Side-chain swaps in a minibinder against a short-chain dehydrogenase

The starting design is an 89-residue helical minibinder that lays its first and fourth helices against a largely hydrophobic patch near the C-terminus of a short-chain dehydrogenase. Every structure and outcome here is a computed view of the interface, not a laboratory measurement.

Target sequence: MALSTEQAATESRKSILITGCSSGIGAAAARGLRARGWRVFASCRSEEDCARLRTEGFESPRLDYADEASMKAALAEVLATTGGTLDALYNNGAYAVPGALEDLPTGALREIFEVNLFGWHTLTRMVIPVMRAQGHGRIINCSSVLGLVPMPWRGAYVSTKHALEGLTDVLRIEMSDTPIKVILVEPGPITSKIRANSVPHFERWVNWQDSPRRAQYEGSLRKRLYAAPQEDTFELPASAVTEKLIRALESDHPAPRYYVTTPTHIMGTLRRLLPSRLLDWIIERTR

Starting binder: QSAEEWIADVLQAAINIISKAEAGDDSGDRDDQIAATKKAIENVQALIDAVENDPAVSGLFDEENKYRFLVLLIEILGALEEIYWDLTH

Structure prediction before any mutation:
Amino acid sequence: MALSTEQAATESRKSILITGCSSGIGAAAARGLRARGWRVFASCRSEEDCARLRTEGFESPRLDYADEASMKAALAEVLATTGGTLDALYNNGAYAVPGALEDLPTGALREIFEVNLFGWHTLTRMVIPVMRAQGHGRIINCSSVLGLVPMPWRGAYVSTKHALEGLTDVLRIEMSDTPIKVILVEPGPITSKIRANSVPHFERWVNWQDSPRRAQYEGSLRKRLYAAPQEDTFELPASAVTEKLIRALESDHPAPRYYVTTPTHIMGTLRRLLPSRLLDWIIERTR
Amino acid sequence: QSAEEWIADVLQAAINIISKAEAGDDSGDRDDQIAATKKAIENVQALIDAVENDPAVSGLFDEENKYRFLVLLIEILGALEEIYWDLTH
Repeated sequence: MALSTEQAATESRKSILITGCSSGIGAAAARGLRARGWRVFASCRSEEDCARLRTEGFESPRLDYADEASMKAALAEVLATTGGTLDALYNNGAYAVPGALEDLPTGALREIFEVNLFGWHTLTRMVIPVMRAQGHGRIINCSSVLGLVPMPWRGAYVSTKHALEGLTDVLRIEMSDTPIKVILVEPGPITSKIRANSVPHFERWVNWQDSPRRAQYEGSLRKRLYAAPQEDTFELPASAVTEKLIRALESDHPAPRYYVTTPTHIMGTLRRLLPSRLLDWIIERTR
Repeated sequence: QSAEEWIADVLQAAINIISKAEAGDDSGDRDDQIAATKKAIENVQALIDAVENDPAVSGLFDEENKYRFLVLLIEILGALEEIYWDLTH
């Protein structure tokens, strides 16, 4: 008698490791890809969030980009479960520290780079030998429109995403002589908890009270940061990112990058075409 | 108003309309949305003409970037025209 439909589907499923699955883009990707038949390893930084995802039926290894041992352990668990393979890696876990750059201690910048860039690179280096040995694989990095254009108040996050864009572009070119595909997904504004999750980082690092910009903090940034969530007219649901991720994972010939969606494409194109002074004028009109 | 300021205002207005439409946000007065979208279409068309014919605008670009910018403006125009159709039908 043939294997059960569920057993046969499990044995033939493509596997993906997704980071940052506690909420937002990562959570939506995990749910959307599972519904589409992928075997999803939905990792989170905290064991509490991993336990919650396991109650939802996910395989959820703990993975903290600031902790190399946790990355090694997470990948070992995935490979033991799959029998030594991983079809895709989706690097997504990141955070932000809002504030003017003049008020951002260098230590805050060092710390965000450990998570938003260096850890991504470390995990990618661990995964590449697996994909080489299996003769295929896809590495998708979730960047941002803020990897393409600057934004006041967001300099730490902007810096890490711009660095990620350069690093990923180089890796894509270097890996072009292998069967490994390297792809960027570049979201614009997405409904998520990133603003709320930024509050502890702002409070820890940014001495806004002694800043020459104190009035701007009080009248602008802090109002938005501590405000009750309001639907912004420009935010897309996290599932919009999942739709582009599916195209990156399932197309025979994936594009090097996927904008989410038209406004991000417009802004990325403007960055390449406009003189810096003109782009600055456009961005200054955005609060 | 300088050419740079005008270009920035045109692009920002168009991007805001497109972003709102993609998010499914239909808040606000429909007649105001129709008028704003029509105005944005007219302004993008004027910007296309200026990129081709007005030295204050065309001089901001080398020839290759000028053509790429025109292609982008035509795409923006198409997106705005689709939104206008949806608002009026």

Binder helix 1 runs from target W281 and R285, past I266, to a target loop bearing T233 and F234. Binder helix 4 lies against target I266, T269, L270, L273 and L274. Each step makes one or more swaps in the parent, meaning the best design so far.

Step 1 is F61->L, in a binder loop where the phenylalanine rests on target L274. With this swap built in, the target is predicted to find the binder a tighter partner. The leucine only grazes target L273, L274 and P275, and binder S19 loses its contact with target P263, so the contacts do not explain the gain. This variant becomes the parent.

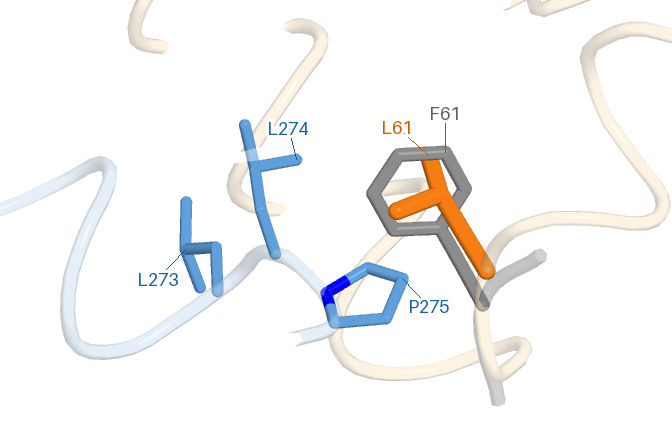
F61->L beside target L273, L274 and P275, with the old side chain gray, the new one orange and target residues blue. Here and below, any dashes link polar atoms that lie close in one sampled model; the description keeps to bonds found in a majority of the models.

Step 2 is D9->L/L72->F. On helix 1, D9 forms a salt bridge with target R285; on helix 4, L72 sits against target I266, T269 and L270. The computed verdict is strongly detrimental, and the parent stays. The variant has no reliable placement on the target. Losing the charge pair, crowding in a larger ring, or both could be responsible.

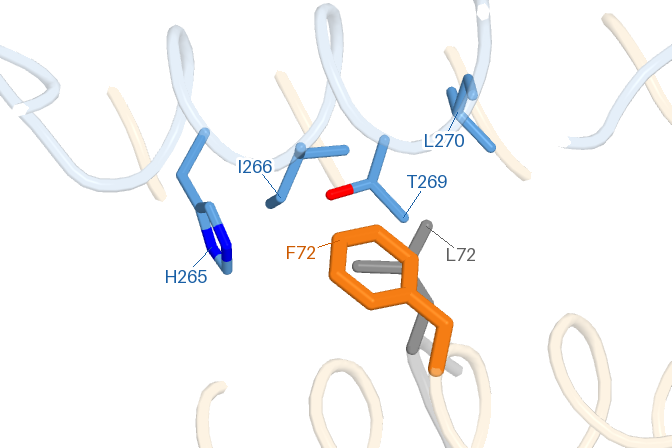
L72->F with target H265, I266, T269 and L270.

Step 3, I15->V, changes a residue in the middle of helix 1 that touches target I266. According to the prediction, it makes the binder worse at holding the target, so I15 stays. The valine's contacts are uncertain. It keeps isoleucine's branching but is one carbon smaller, which suggests that reach into this hydrophobic surface matters.

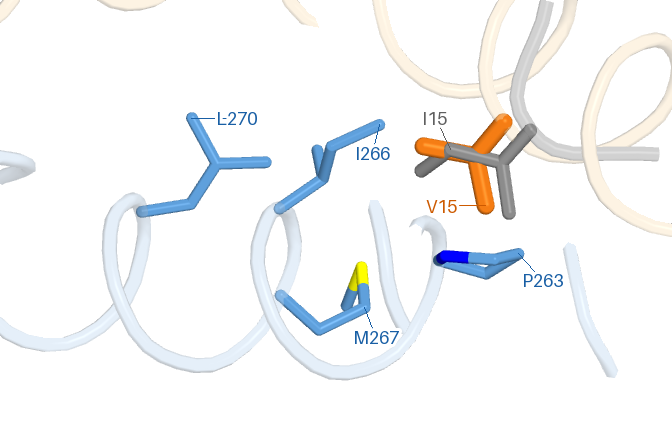
I15->V with target P263, I266, M267 and L270.

Step 4 is A8->W, where the helix 1 alanine lies against target W281, I282 and R285. In the model this seems to hurt binding badly, and it is dropped. No dependable bound arrangement emerges. The helix probably approaches the target so closely here that a methyl group fits and an indole ring cannot.

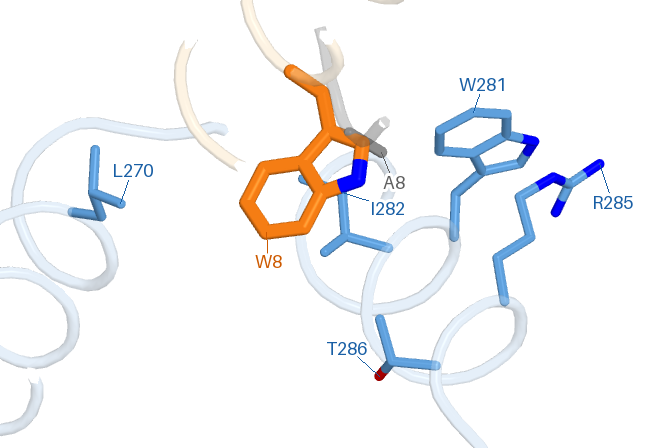
A8->W with target W281, I282, R285 and T286.

Step 5 is E22->D, near the end of helix 1. The glutamate hydrogen-bonds to target T261 and T262, including the backbone of T262, and also leans on that residue. The mutant is expected to bind less avidly than the parent and is set aside. Its position on the target is unresolved. Aspartate keeps the charge on a shorter arm, which may make those hydrogen bonds harder to form in this parent.

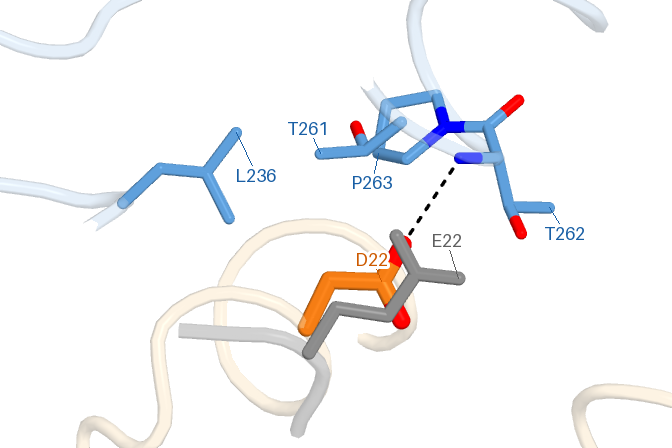
E22->D with target L236, T261, T262 and P263.

Step 6 is E5->D/L61->F. Early in helix 1, E5 lies along target W281 and R285, while loop residue L61 brushes target L273, L274 and P275. I'd call the pair a heavy loser for predicted binding, and the parent stands. The model offers no trustworthy contacts. A shorter side chain at position 5 may cover the target tryptophan less well, but that swap is not tested alone.

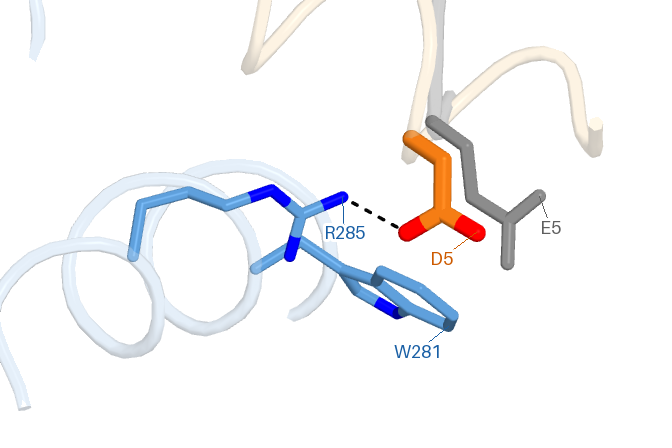
E5->D with target W281 and R285.

Step 7, F69->L/L72->A, changes neighbours on one face of helix 4. F69 contacts target L270, L273 and L274, and L72 contacts target I266, T269 and L270. Given both swaps, the target is predicted to find the binder a far looser partner, so neither is kept. The binder settles into no clear position. Shrinking both side chains plausibly leaves the hydrophobic interface underfilled, though their shares cannot be separated.

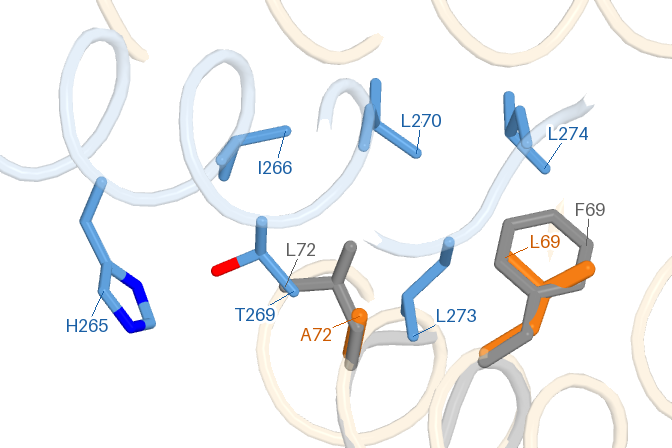
F69->L/L72->A laid onto the parent's pose, with target I266, T269, L270, L273 and L274.

Step 8 is E22->F, replacing the glutamate that hydrogen-bonds to target T261 and T262. The modelled verdict is severely detrimental, and E22 remains. The complex is too uncertain to read contacts from. A phenyl ring cannot take over the carboxylate's hydrogen bonds, and its bulk probably suits this polar spot poorly.

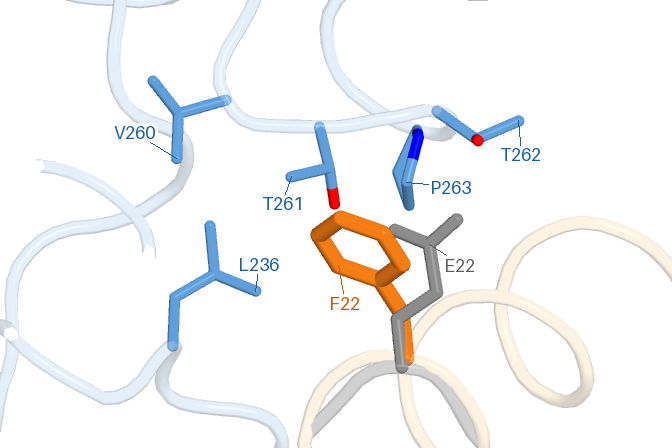
E22->F laid onto the parent's pose, with target L236, T261, T262 and P263.

Step 9 is N16->K/D25->S. In the parent, N16 on helix 1 only skims target F234, and D25 in the following loop makes glancing contact with target D232, T233 and F234. The prediction has the pair making the binder better at holding the target, and both swaps enter the parent. K16 now packs against target F234 and S25 against T233, while binder Q12 gains a hydrogen bond to the backbone of target R285. Lysine's long chain may cover the ring better, and serine removes a negative charge near target D232; either could account for the gain.

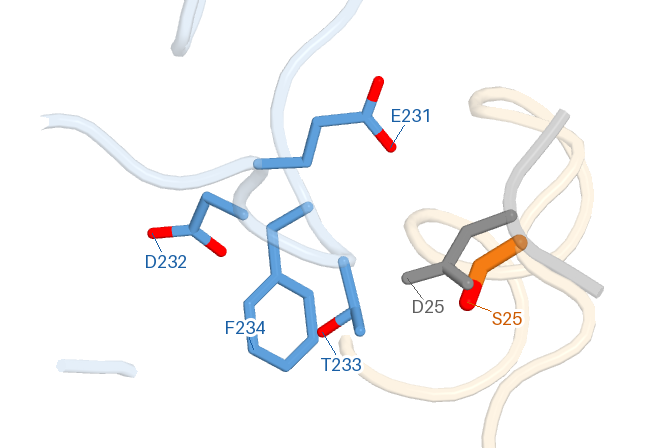
D25->S with target E231, D232, T233 and F234.

Step 10 is Q12->A. Besides its hydrogen bond to the backbone of target R285, this helix 1 glutamine presses against R285 and T286. On the computed evidence the swap seems to help binding greatly, and the variant becomes the parent. A12 still touches target R285. Binder I15 and K16 now reach target T286, and K16 takes over the hydrogen bond to the R285 backbone. The likely reading is that glutamine occupies room its neighbours can use better, so a side chain can make a hydrogen bond and still be a net cost.

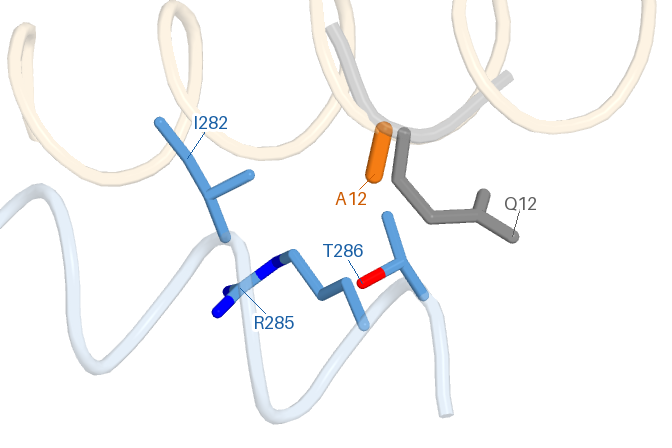
Q12->A with target I282, R285 and T286.

Step 11 tries E22->D in the current parent, where the glutamate hydrogen-bonds to target T261 and T262 and rests on P263. The mutant is expected to bind about as well as the parent, which stays. D22 keeps the T261 bond and the P263 contact but not the T262 bond, and binder A23 comes off target F234. The same swap carries a penalty in step 5, so the intervening changes may have made the interface more tolerant of a shorter acid.

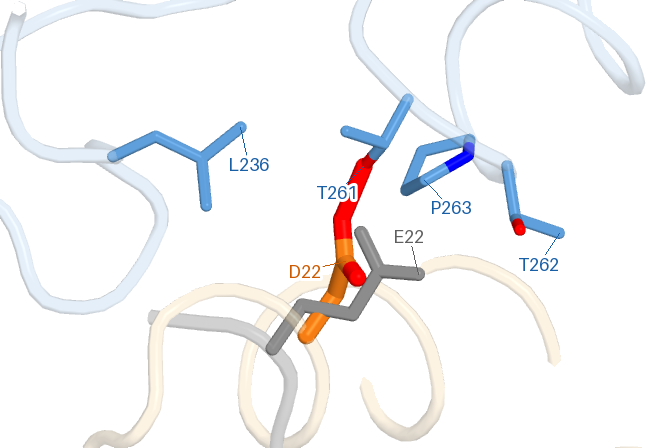
E22->D beside target L236, T261, T262 and P263.

Step 12 is L61->F alone, restoring the starting residue where leucine lightly touches target L273 and L274. I'd call it neutral for predicted binding, and L61 is retained. The phenylalanine settles back against target L274. Leucine's advantage in step 1 thus appears to depend on the rest of the design.

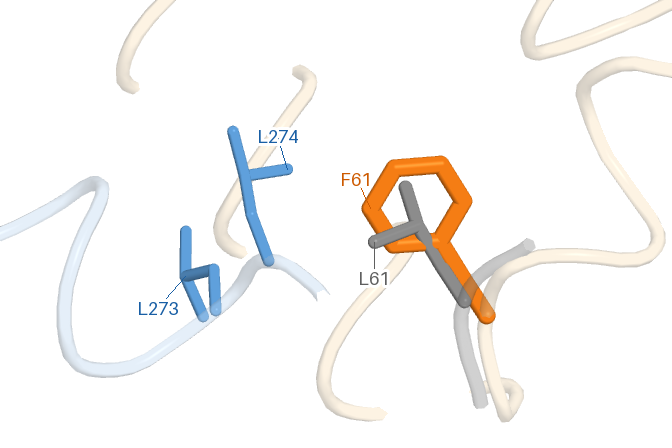
L61->F with target L273 and L274.

Step 13 is F69->P, at the helix 4 ring that spans target L270, L273 and L274. With proline there, the target is predicted to find the binder a much looser partner, and the swap is rejected. P69 just grazes target L273. Binder L11, S25 and N65 also lose their contacts with target L270, T233 and L273, respectively. Proline removes a broad hydrophobic surface and a backbone hydrogen-bond donor, so lost packing and a distorted helix may both contribute.

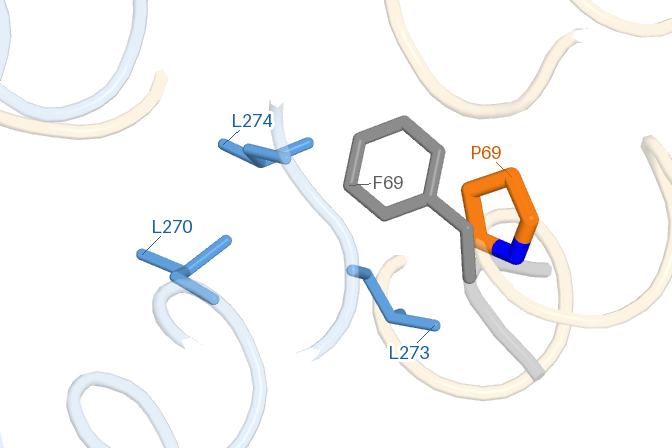
F69->P with target L270, L273 and L274.

Step 14 is R68->L, on helix 4, where the arginine lies against target L273. The computed verdict is inconsequential, and the parent keeps R68. Leucine touches the same target residue, suggesting that this contact relies on the hydrocarbon part of the side chain more than on its charge.

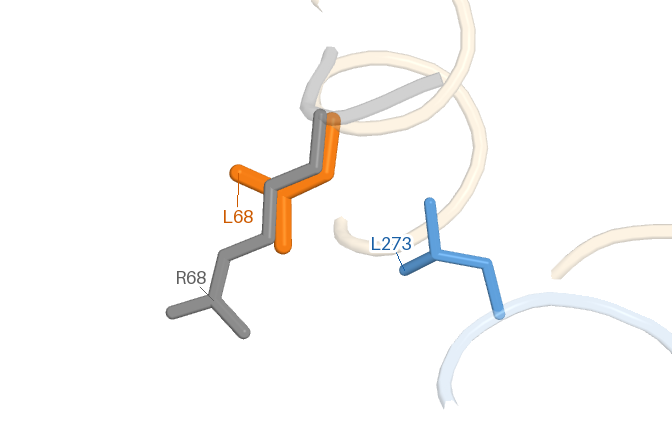
R68->L with target L273.

Step 15 is D9->S/A23->D, both on helix 1. D9 pairs with target R285, and A23 sits against target F234. According to the prediction, the swaps make the binder far worse at holding the target, and both are discarded. S9 scarcely reaches R285, and D23 finds no lasting contact. Binder K16 and S19 come away from target F234, and E22 loses its bond to target T261. Breaking the salt bridge and putting a carboxylate beside an aromatic ring are both plausible causes.

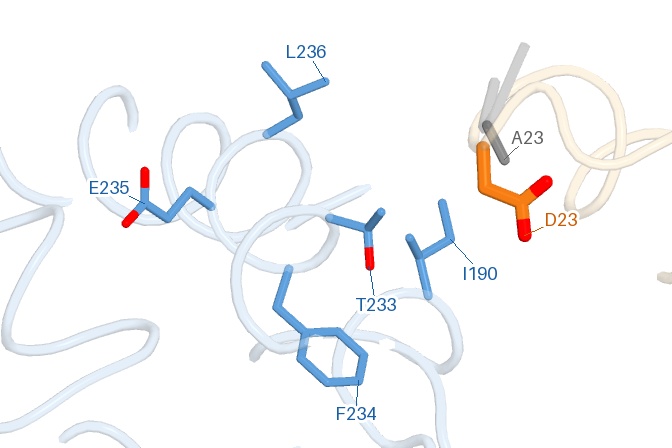
A23->D with target T233, F234, E235 and L236.

Step 16 is S25->T, at the loop serine that touches target T233. In the model it seems binding-neutral, so S25 stays. The threonine hydrogen-bonds to the backbone of T233. At the edge of an interface, such a bond may do little more than replace one with water.

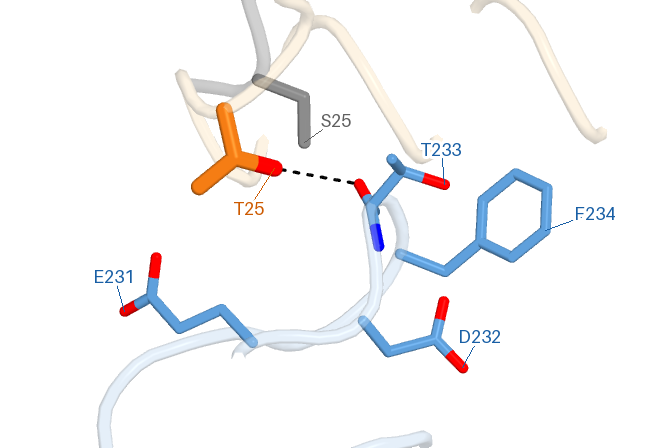
S25->T with target E231, D232, T233 and F234.

Step 17 is K20->R, where the helix 1 lysine lies against target F234. The mutant is predicted to bind much as the parent does and is not carried forward. Arginine keeps the F234 contact, probably because either long, positively charged side chain can lie along the ring.

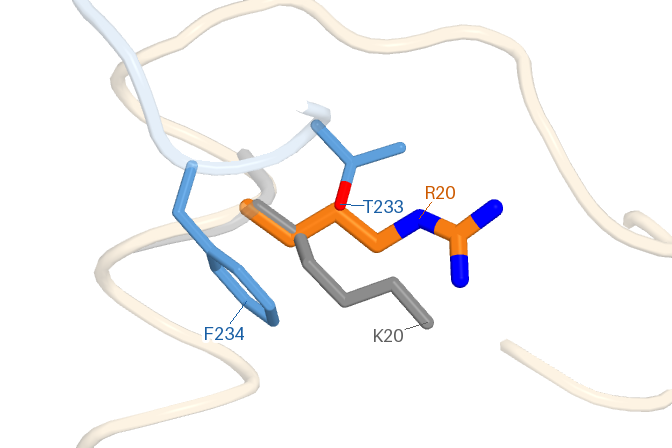
K20->R with target T233 and F234.

The best design overall is the one made in step 10. It carries Q12->A/N16->K/D25->S/F61->L, is predicted to bind far better than the start, and has a confidently modelled interface.

Final binder: QSAEEWIADVLAAAIKIISKAEAGSDSGDRDDQIAATKKAIENVQALIDAVENDPAVSGLLDEENKYRFLVLLIEILGALEEIYWDLTH

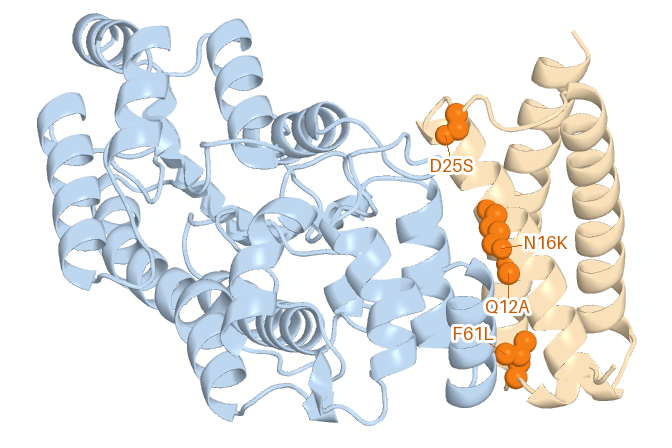
The whole final complex, with the target pale blue, the binder pale orange and the side chains that differ from the start as orange spheres.

For this target, the predictions favor a first helix with small residues, A8 and A12, facing the target stretch from W281 to T286. Next to them they favor isoleucine over valine at binder position 15, against target I266 and T286. On helix 4 they favor keeping the hydrophobic F69 and L72 over target I266, L270, L273 and L274, although L72 is only ever changed alongside another residue.

Around that core, the favored design has an acid at binder position 22 for target T261 and T262, with glutamate the safer length. It keeps D9 opposite target R285, surrounds target F234 with K16, S19, K20 and A23, and sets a small neutral polar residue at position 25 against target T233. The evidence for D9, K16, A23 and removing the charge at 25 comes from paired swaps. In the best design there is latitude for leucine or phenylalanine at 61, arginine or leucine at 68, lysine or arginine at 20, and serine or threonine at 25.

The predictions argue against bulk at binder positions 8 and 12, a shorter side chain at 15, phenylalanine at 22, proline at 69, and shrinking 69 and 72 together. More tentatively, they disfavor giving up the acid at 9 or placing one at 23, beside target F234.